# A nanobody against a DUF4258 domain-containing protein

The starting design was a nanobody directed at a DUF4258 domain-containing protein from the bacterial candidate phyla. All structures and outcomes described here were computed from predicted models of the interface, and none was measured.

Target sequence: MELKFNYGKRELYLSHHAADRMFQRAGCRDIKEVSEKTAEIINNGFAAKIKLSRGTETVIAYKDFCIHIRENTITTVKYNNAYFCAA

Starting nanobody: QVQLQESGGGLVQSGGSLRLSCAASRNGVFSYGAGWYRQAPGNQRELVASILGGGGTYYVDSVKGRFTISRDIAENTVYLQMNSLNPEDTAVYYCKGDEYPGHRYYDYWGKGTQVTVSS

In silico complex, binder last:
Amino acid sequence: MELKFNYGKRELYLSHHAADRMFQRAGCRDIKEVSEKTAEIINNGFAAKIKLSRGTETVIAYKDFCIHIRENTITTVKYNNAYFCAA
Amino acid sequence: QVQLQESGGGLVQSGGSLRLSCAASRNGVFSYGAGWYRQAPGNQRELVASILGGGGTYYVDSVKGRFTISRDIAENTVYLQMNSLNPEDTAVYYCKGDEYPGHRYYDYWGKGTQVTVSS
């Protein structure tokens, strides 16, 4: 089952790599917890656009984690470092 | 106890401008991030604009080019300049701030300020 999330008028998709990072970094133990943790970050986090060598991504940061979004795909999950995520 | 005080909402005609302010009762409240959400009746709350601790910003597509988030670190205040308003911008606007002292995450929400845009 492909996980999809509403974000404003957009629909975001969780990539396989981002799901793996949810298991590895966020302590999720099953797909239900992955879905719930991802939704929590999306619904409560603050976003920023960041410029990377491969292009611009949106980062959403909430509590200990941030997610990276390119186009409509959540590409990965990282530990939140306000300096890193904001830069 | 931390308090966020919103101001600047009200009634404005389409095409008009408003400037929302959100003052925190102490420093550090916006250290990990600050932003504005809005919620119209019958809709889910949406992030409108945010600024992270390092200065990166975000705007929802419907407000790009019209709204500007900024902050005054010395005054512990976050602003939302809203230009070219239209009726679809009508909502309660909520300020939110995030901090992470001592590896404990805290977020704070304002009580909201009504913005009403008439045609």

Residues are numbered sequentially along each chain, not by an antibody scheme.

The nanobody sat against a target strand bearing Phe46. Binder residues Tyr37 and Leu47 of the framework, Ser50 and Leu52 of CDR2, and Lys96 and Asp98 of CDR3 all gathered around this phenylalanine. The binder's Lys96, Tyr37, Ser50 and Thr57 also formed hydrogen bonds to the target backbone at Asn44, Gly45, Ala47 and Lys49, respectively.

Tyrosines extended the interface. The binder's Tyr58 lay against target Tyr7, Ala47, Ala48 and Thr58, its Tyr105 against target Tyr62 and Lys63, and its Tyr32 against target Ala82. Each variant was built on the best design so far, the current lead, and compared with it.

## Gly55 to Lys

The Gly55 to Lys variant was predicted to perform better than the starting design and became the current lead. Glycine at this CDR2 position had made no consistent contact, whereas the long lysine side chain reached target Ala86. Binder Tyr100 also exchanged its hydrogen bond to target Asp64 for packing against Asn81 and Ala82, so the benefit may not have been purely local.

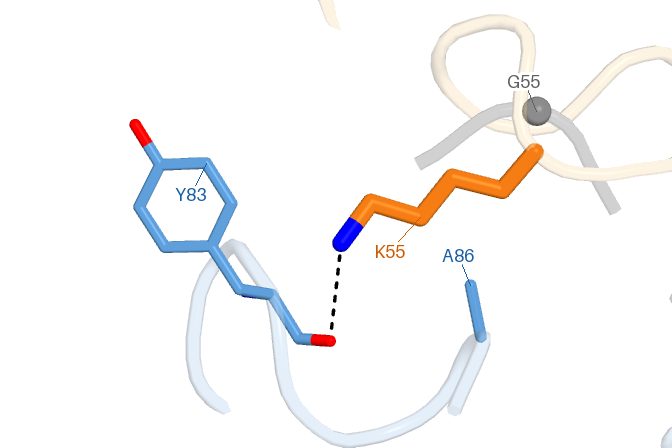
Gly55 to Lys near target Tyr83 and Ala86, with the old residue in gray, the new one in orange and the target's residues in blue. Each close-up shows one of several predicted models, with close polar atoms joined by dashes; the text goes by what most predictions agree on, which may be fewer bonds.

## Tyr58 to Val

With Tyr58 to Val, predicted engagement of the target waned. The CDR2 tyrosine had spread across target Tyr7, Ala47, Lys49 and Thr58. Valine kept no lasting contact, and the binder adopted a different pose. A short, branched side chain probably could not span the surface that the ring had covered.

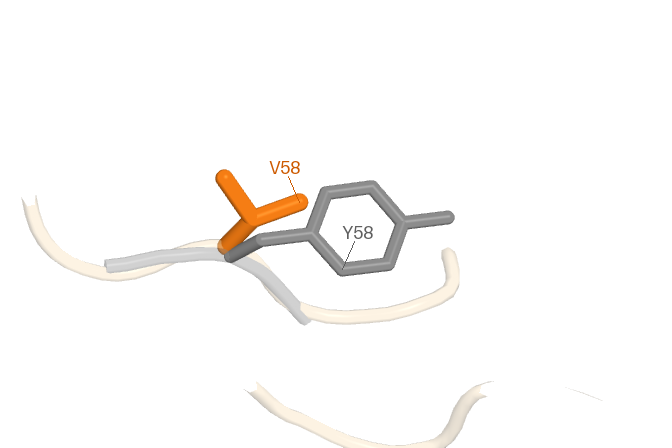
Tyr58 to Val, with the earlier binder laid onto the variant's pose.

## Leu52 to Val and Asp98 to Ala

Carrying Leu52 to Val and Asp98 to Ala, the binder was expected to attach more firmly, and both mutations joined Lys55 in the current lead. In CDR2, leucine had touched target Phe46, Ala47 and Ala48, while valine touched Phe46 and Phe84. In CDR3, alanine preserved the aspartate's contact with target Phe46, although binder Tyr37, Leu47 and Ser50 lost theirs.

Removing a carboxylate from beside a nonpolar ring may have lowered the cost of excluding water. Neither mutation was tested alone, however, so the credit could not be assigned.

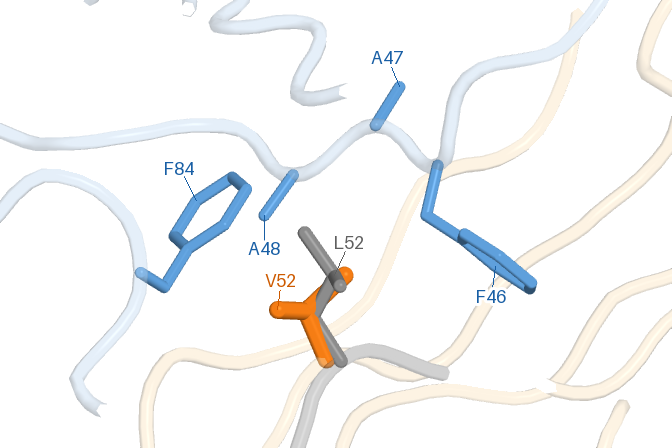
Leu52 to Val, with target Phe46, Ala47, Ala48 and Phe84.

## Tyr58 to Asn

Tyr58 to Asn brought a loss of predicted affinity. Tyrosine had rested on target Ala47, Lys49 and Thr58, but asparagine reached only Ala47. The backbone hydrogen bond between binder Thr57 and target Lys49 also disappeared, as did the contact between binder Val52 and target Phe46. Both a polar and a nonpolar replacement had now fallen short, suggesting that the broad ring mattered.

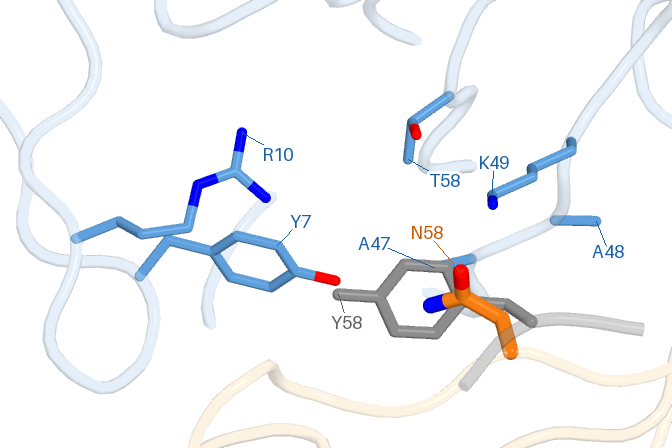
Tyr58 to Asn, with target Tyr7, Arg10, Ala47, Ala48, Lys49 and Thr58.

## Ser50 to Ile

The Ser50 to Ile variant was predicted to perform far worse than the current lead. Serine had formed a hydrogen bond to the backbone of target Ala47, and with isoleucine the binder could not be placed reliably. The missing hydroxyl and the added bulk against the strand were both plausible causes.

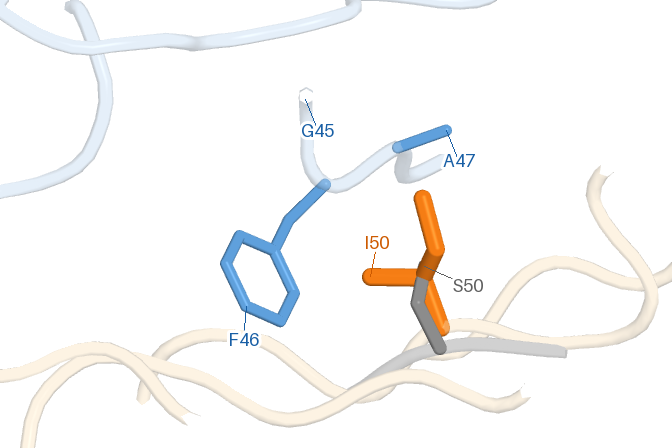
Ser50 to Ile, laid onto the earlier pose beside target Gly45, Phe46 and Ala47.

## Gly33 to His

Modelled engagement fell sharply with Gly33 to His. This CDR1 glycine had only grazed target Phe46, yet the histidine variant had no well-defined pose. Glycine may have mattered for the room it left or the backbone shape it allowed, since its contacts alone did not explain the loss.

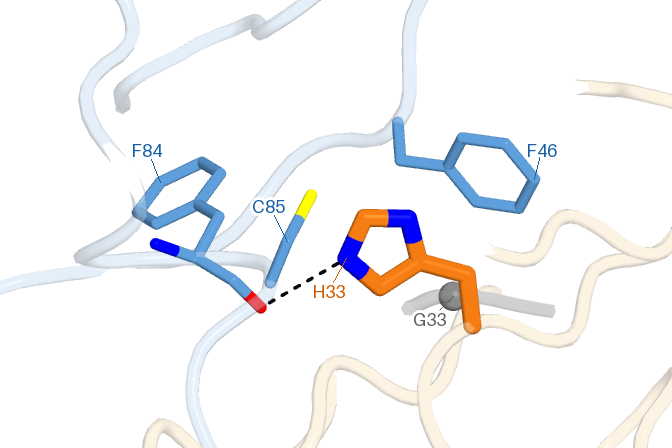
Gly33 to His, with target Phe46, Phe84 and Cys85.

## Tyr105 to Arg

Carrying Tyr105 to Arg, the binder was expected to attach far less firmly. The CDR3 tyrosine had lain against target Tyr62 and Lys63, and no dependable arrangement emerged with arginine. Trading an aromatic ring for a positive charge probably suited this lysine-bearing patch poorly.

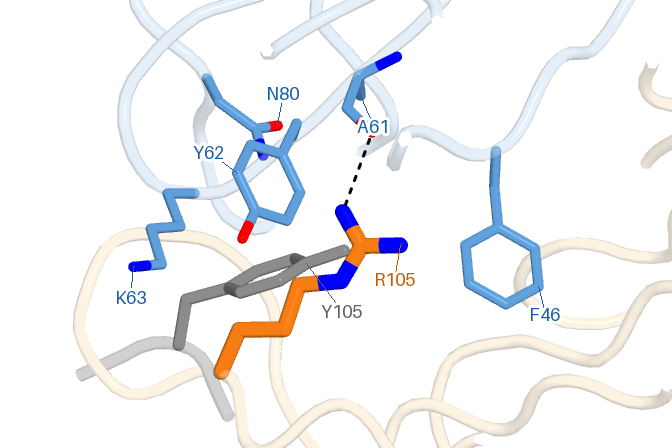
Tyr105 to Arg, with target Phe46, Ala61, Tyr62, Lys63 and Asn80.

## Ser50 to Gly and Tyr100 to Phe

Ser50 to Gly with Tyr100 to Phe caused a large loss of predicted affinity. Glycine gave up the hydrogen bond to target Ala47. In CDR3, phenylalanine merely brushed target Lys63, where tyrosine had packed against Asn81 and Ala82. Binder Tyr37 also left target Asn43 and Asn44. Each mutation removed a hydroxyl, and their effects could not be separated.

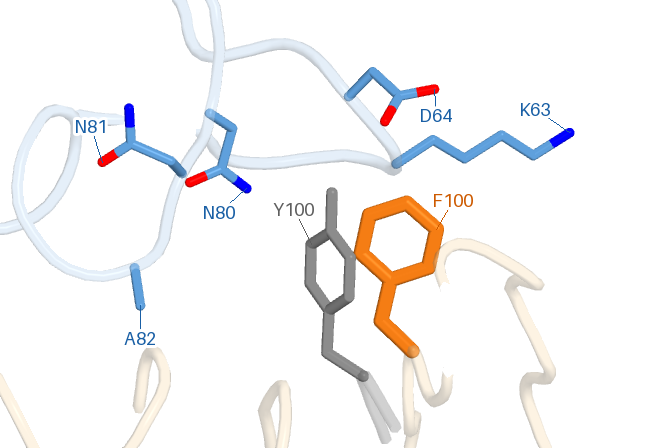
Tyr100 to Phe, with target Lys63, Asp64, Asn80, Asn81 and Ala82.

## Gly97 to Leu

The Gly97 to Leu variant performed far worse than the current lead in the predictions. This CDR3 glycine had sat at the edge of target Phe46, and leucine left the binder's placement uncertain. Because the neighbouring binder residues Lys96 and Ala98 both packed against that phenylalanine, a bulky group between them may have disturbed the whole segment.

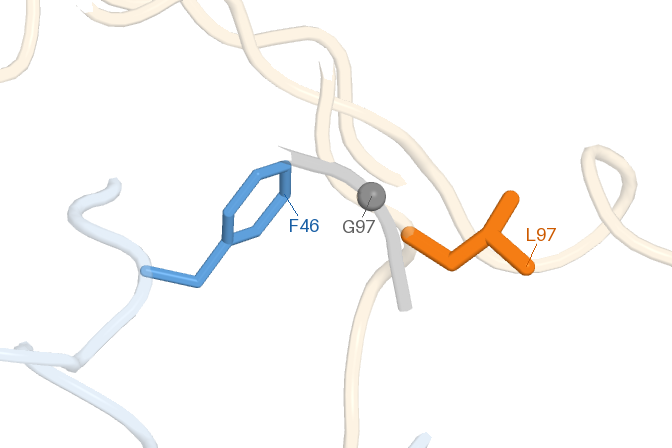
Gly97 to Leu, with target Phe46.

## Ser50 to Glu

Predicted engagement dropped steeply with Ser50 to Glu. The hydrogen bond to target Ala47 was lost, the pose shifted, and glutamate made only glancing contact with target Arg29. Binder Tyr32 left target Ala82, and binder Tyr37 left target Asn43 and Asn44. A long, charged side chain seemed unable to stand in for a small hydroxyl so close to the target backbone.

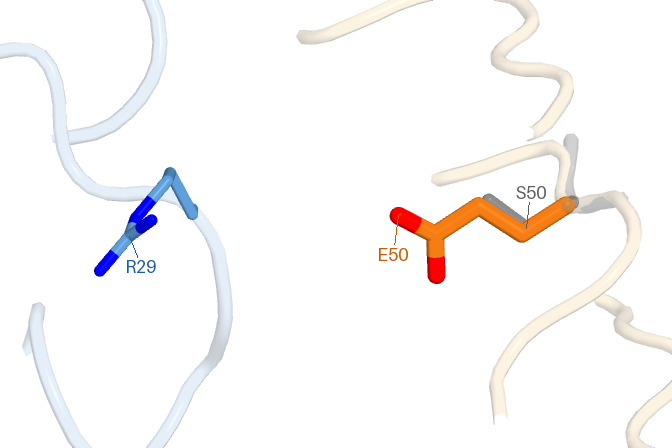
Ser50 to Glu near target Arg29, with the earlier binder laid onto the variant's pose.

## Lys55 to Val

Carrying Lys55 to Val, the binder was expected to attach about as firmly as before, and the current lead kept its lysine. Valine preserved the contact with target Phe84 and added target Ile50, while binder Val52 lost its contact with target Phe46. The positive charge at position 55 therefore appeared dispensable.

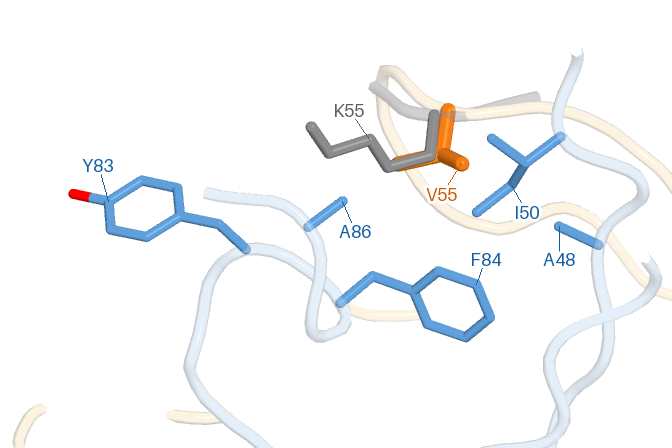
Lys55 to Val, with target Ala48, Ile50, Tyr83, Phe84 and Ala86.

## Tyr32 to Val and Tyr105 to Gln

Tyr32 to Val with Tyr105 to Gln produced a large loss of predicted affinity. Binder Tyr32, in CDR1, had hydrogen-bonded to target Asn80 and packed against Ala82 and Phe84, while binder Tyr105 had covered target Tyr62 and Lys63. With both rings gone, no convincing complex was found. Lost aromatic packing was a likely cause, though the share due to each mutation remained unknown.

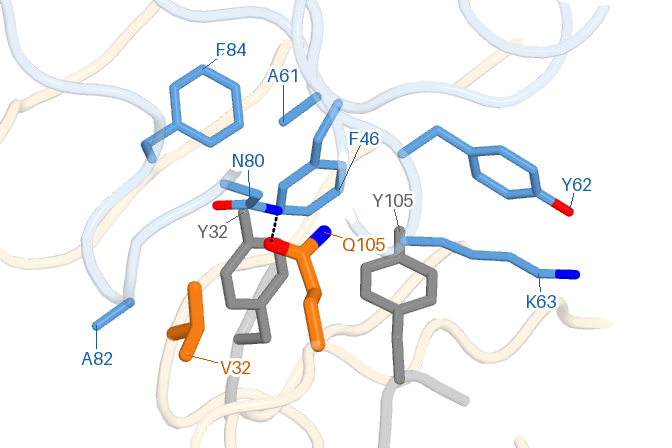
Tyr32 to Val and Tyr105 to Gln, with target residues including Tyr62, Lys63, Asn80, Ala82 and Phe84.

## Ser50 to Thr and Gly97 to Ile

The variant combining Ser50 to Thr and Gly97 to Ile was predicted to perform far worse than the current lead. In a different pose, threonine packed against target Phe46 and, despite its hydroxyl, did not reproduce serine's bond to target Ala47. Isoleucine skimmed target Phe46 and Ala47, adding little to glycine's faint contact. Branching near the backbone at either position could have spoiled the fit.

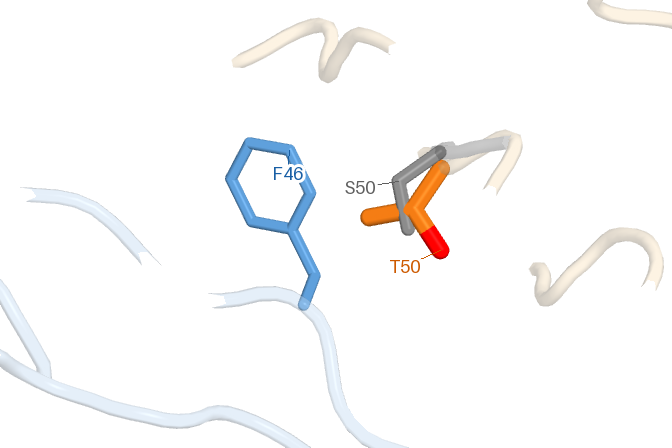
Ser50 to Thr near target Phe46, with the earlier binder laid onto the variant's pose.

## Gly33 to Arg and Gly97 to His

Computed engagement waned greatly with Gly33 to Arg and Gly97 to His. Both glycines had lightly touched target Phe46, and the variant could not be positioned with confidence. The result agreed with the earlier single mutations, in which each site had tolerated bulk poorly.

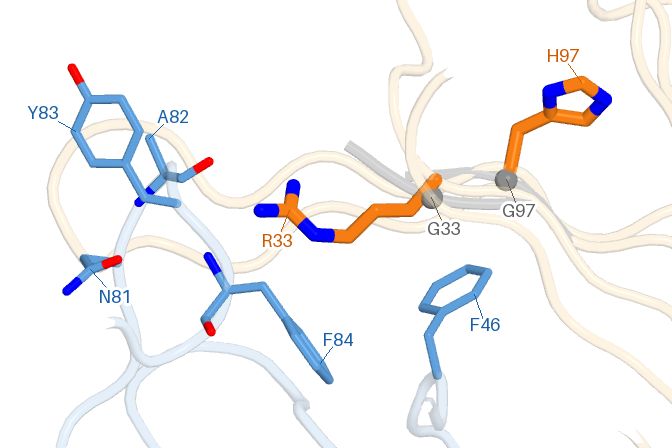
Gly33 to Arg and Gly97 to His, laid onto the earlier pose beside target Phe46 and Asn81 through Phe84.

## Lys96 to Gly

Carrying Lys96 to Gly, the binder was expected to hold the target far less firmly. The CDR3 lysine had hydrogen-bonded to the backbone of target Asn44 and packed against Phe46, roles suited to its amino tip and hydrocarbon stem. Glycine had neither feature, which probably explained why no reliable pose remained.

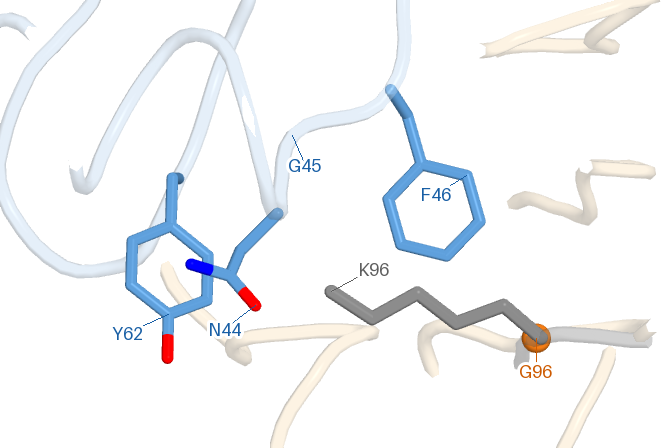
Lys96 to Gly, laid onto the earlier pose beside target Asn44, Gly45, Phe46 and Tyr62.

## Ala98 to His and Tyr100 to Trp

Ala98 to His with Tyr100 to Trp led to a large loss of predicted affinity. Alanine had touched target Phe46, and tyrosine target Asn81 and Ala82, but enlarging both left the complex poorly defined. Crowding along CDR3 was a reasonable inference, with either mutation possibly responsible.

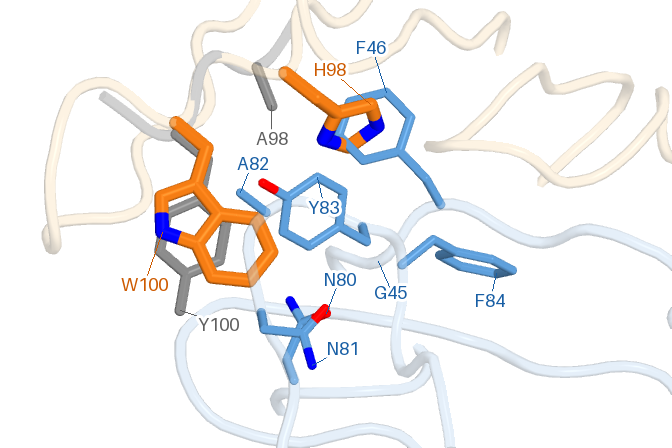
Ala98 to His and Tyr100 to Trp, laid onto the earlier pose beside target Gly45, Phe46 and Asn80 through Phe84.

## Lys55 to Gly

The Lys55 to Gly variant was predicted to perform better than the current lead and replaced it. The restored glycine gave up lysine's contact with target Phe84 and made no stable contact of its own. The pose shifted, and binder Tyr32 left target Ala82 to pack against Phe46 and Ala61 and hydrogen-bond to the Tyr62 backbone. Binder Tyr37 lost touch with target Asn43 and Asn44.

Lysine had been favored before Val52 and Ala98 were present. With them in place, glycine may have let the binder settle so that its Tyr32 fitted better.

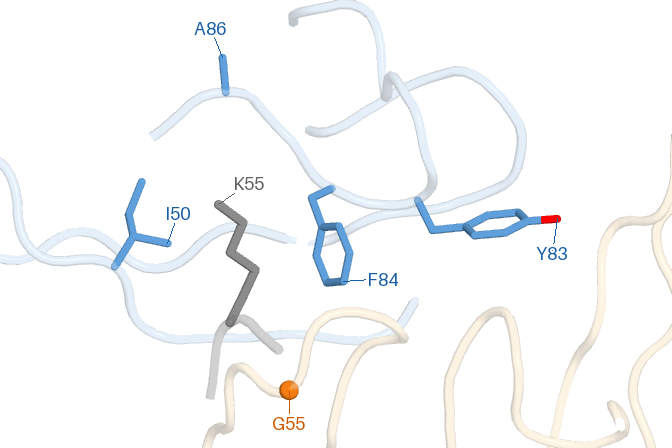
Lys55 to Gly, with target Ile50, Tyr83, Phe84 and Ala86.

## The resulting design and what the target favors

This last variant was the best overall, with a confidently modelled interface and far better predicted binding than the starting design. It differed from the start only by Leu52 to Val and Asp98 to Ala.

Final nanobody: QVQLQESGGGLVQSGGSLRLSCAASRNGVFSYGAGWYRQAPGNQRELVASIVGGGGTYYVDSVKGRFTISRDIAENTVYLQMNSLNPEDTAVYYCKGAEYPGHRYYDYWGKGTQVTVSS

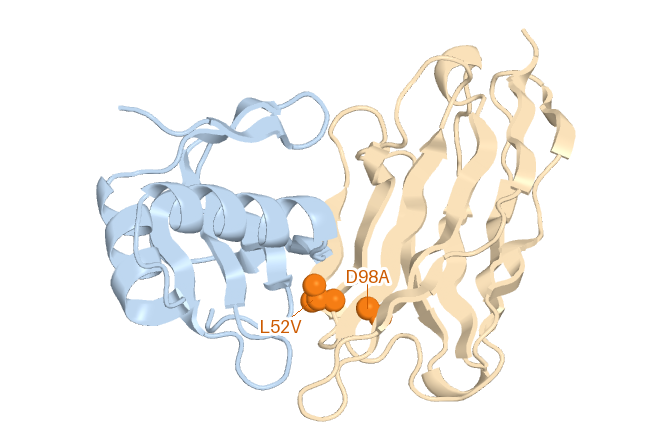
The whole final complex, with the target in pale blue, the binder in pale orange and the binder's Val52 and Ala98 side chains as orange spheres.

The predictions favored a binder that surrounded target Phe46 without crowding it. Compact, nonpolar side chains at binder positions 52 and 98 served well as a pair, alongside glycines at 33 and 97. Hydrogen bonds tied the binder to the target backbone, from the long Lys96 to target Asn44, from the small Ser50 to target Ala47, and from the Thr57 backbone to target Lys49.

Around this core, the models favored tyrosines, which can both pack and hydrogen-bond. Binder Tyr58 covered target Tyr7, Ala47 through Lys49 and Thr58, and bonded to Arg10. Binder Tyr32 linked target Phe46 with Ala61 through Lys63 and with Asn80. Binder Tyr105 lay on target Tyr62 and Lys63, and binder Tyr100 on target Lys63 and Asp64. The evidence was firmest for binder Tyr58 and Tyr105, which were mutated singly.

The predictions argued against bulk at binder positions 33 and 97, replacing Ser50, removing the Lys96 side chain, and giving up the rings at 58 and 105. Binder position 55 was more permissive, and the residue it favored appeared to depend on the rest of the interface.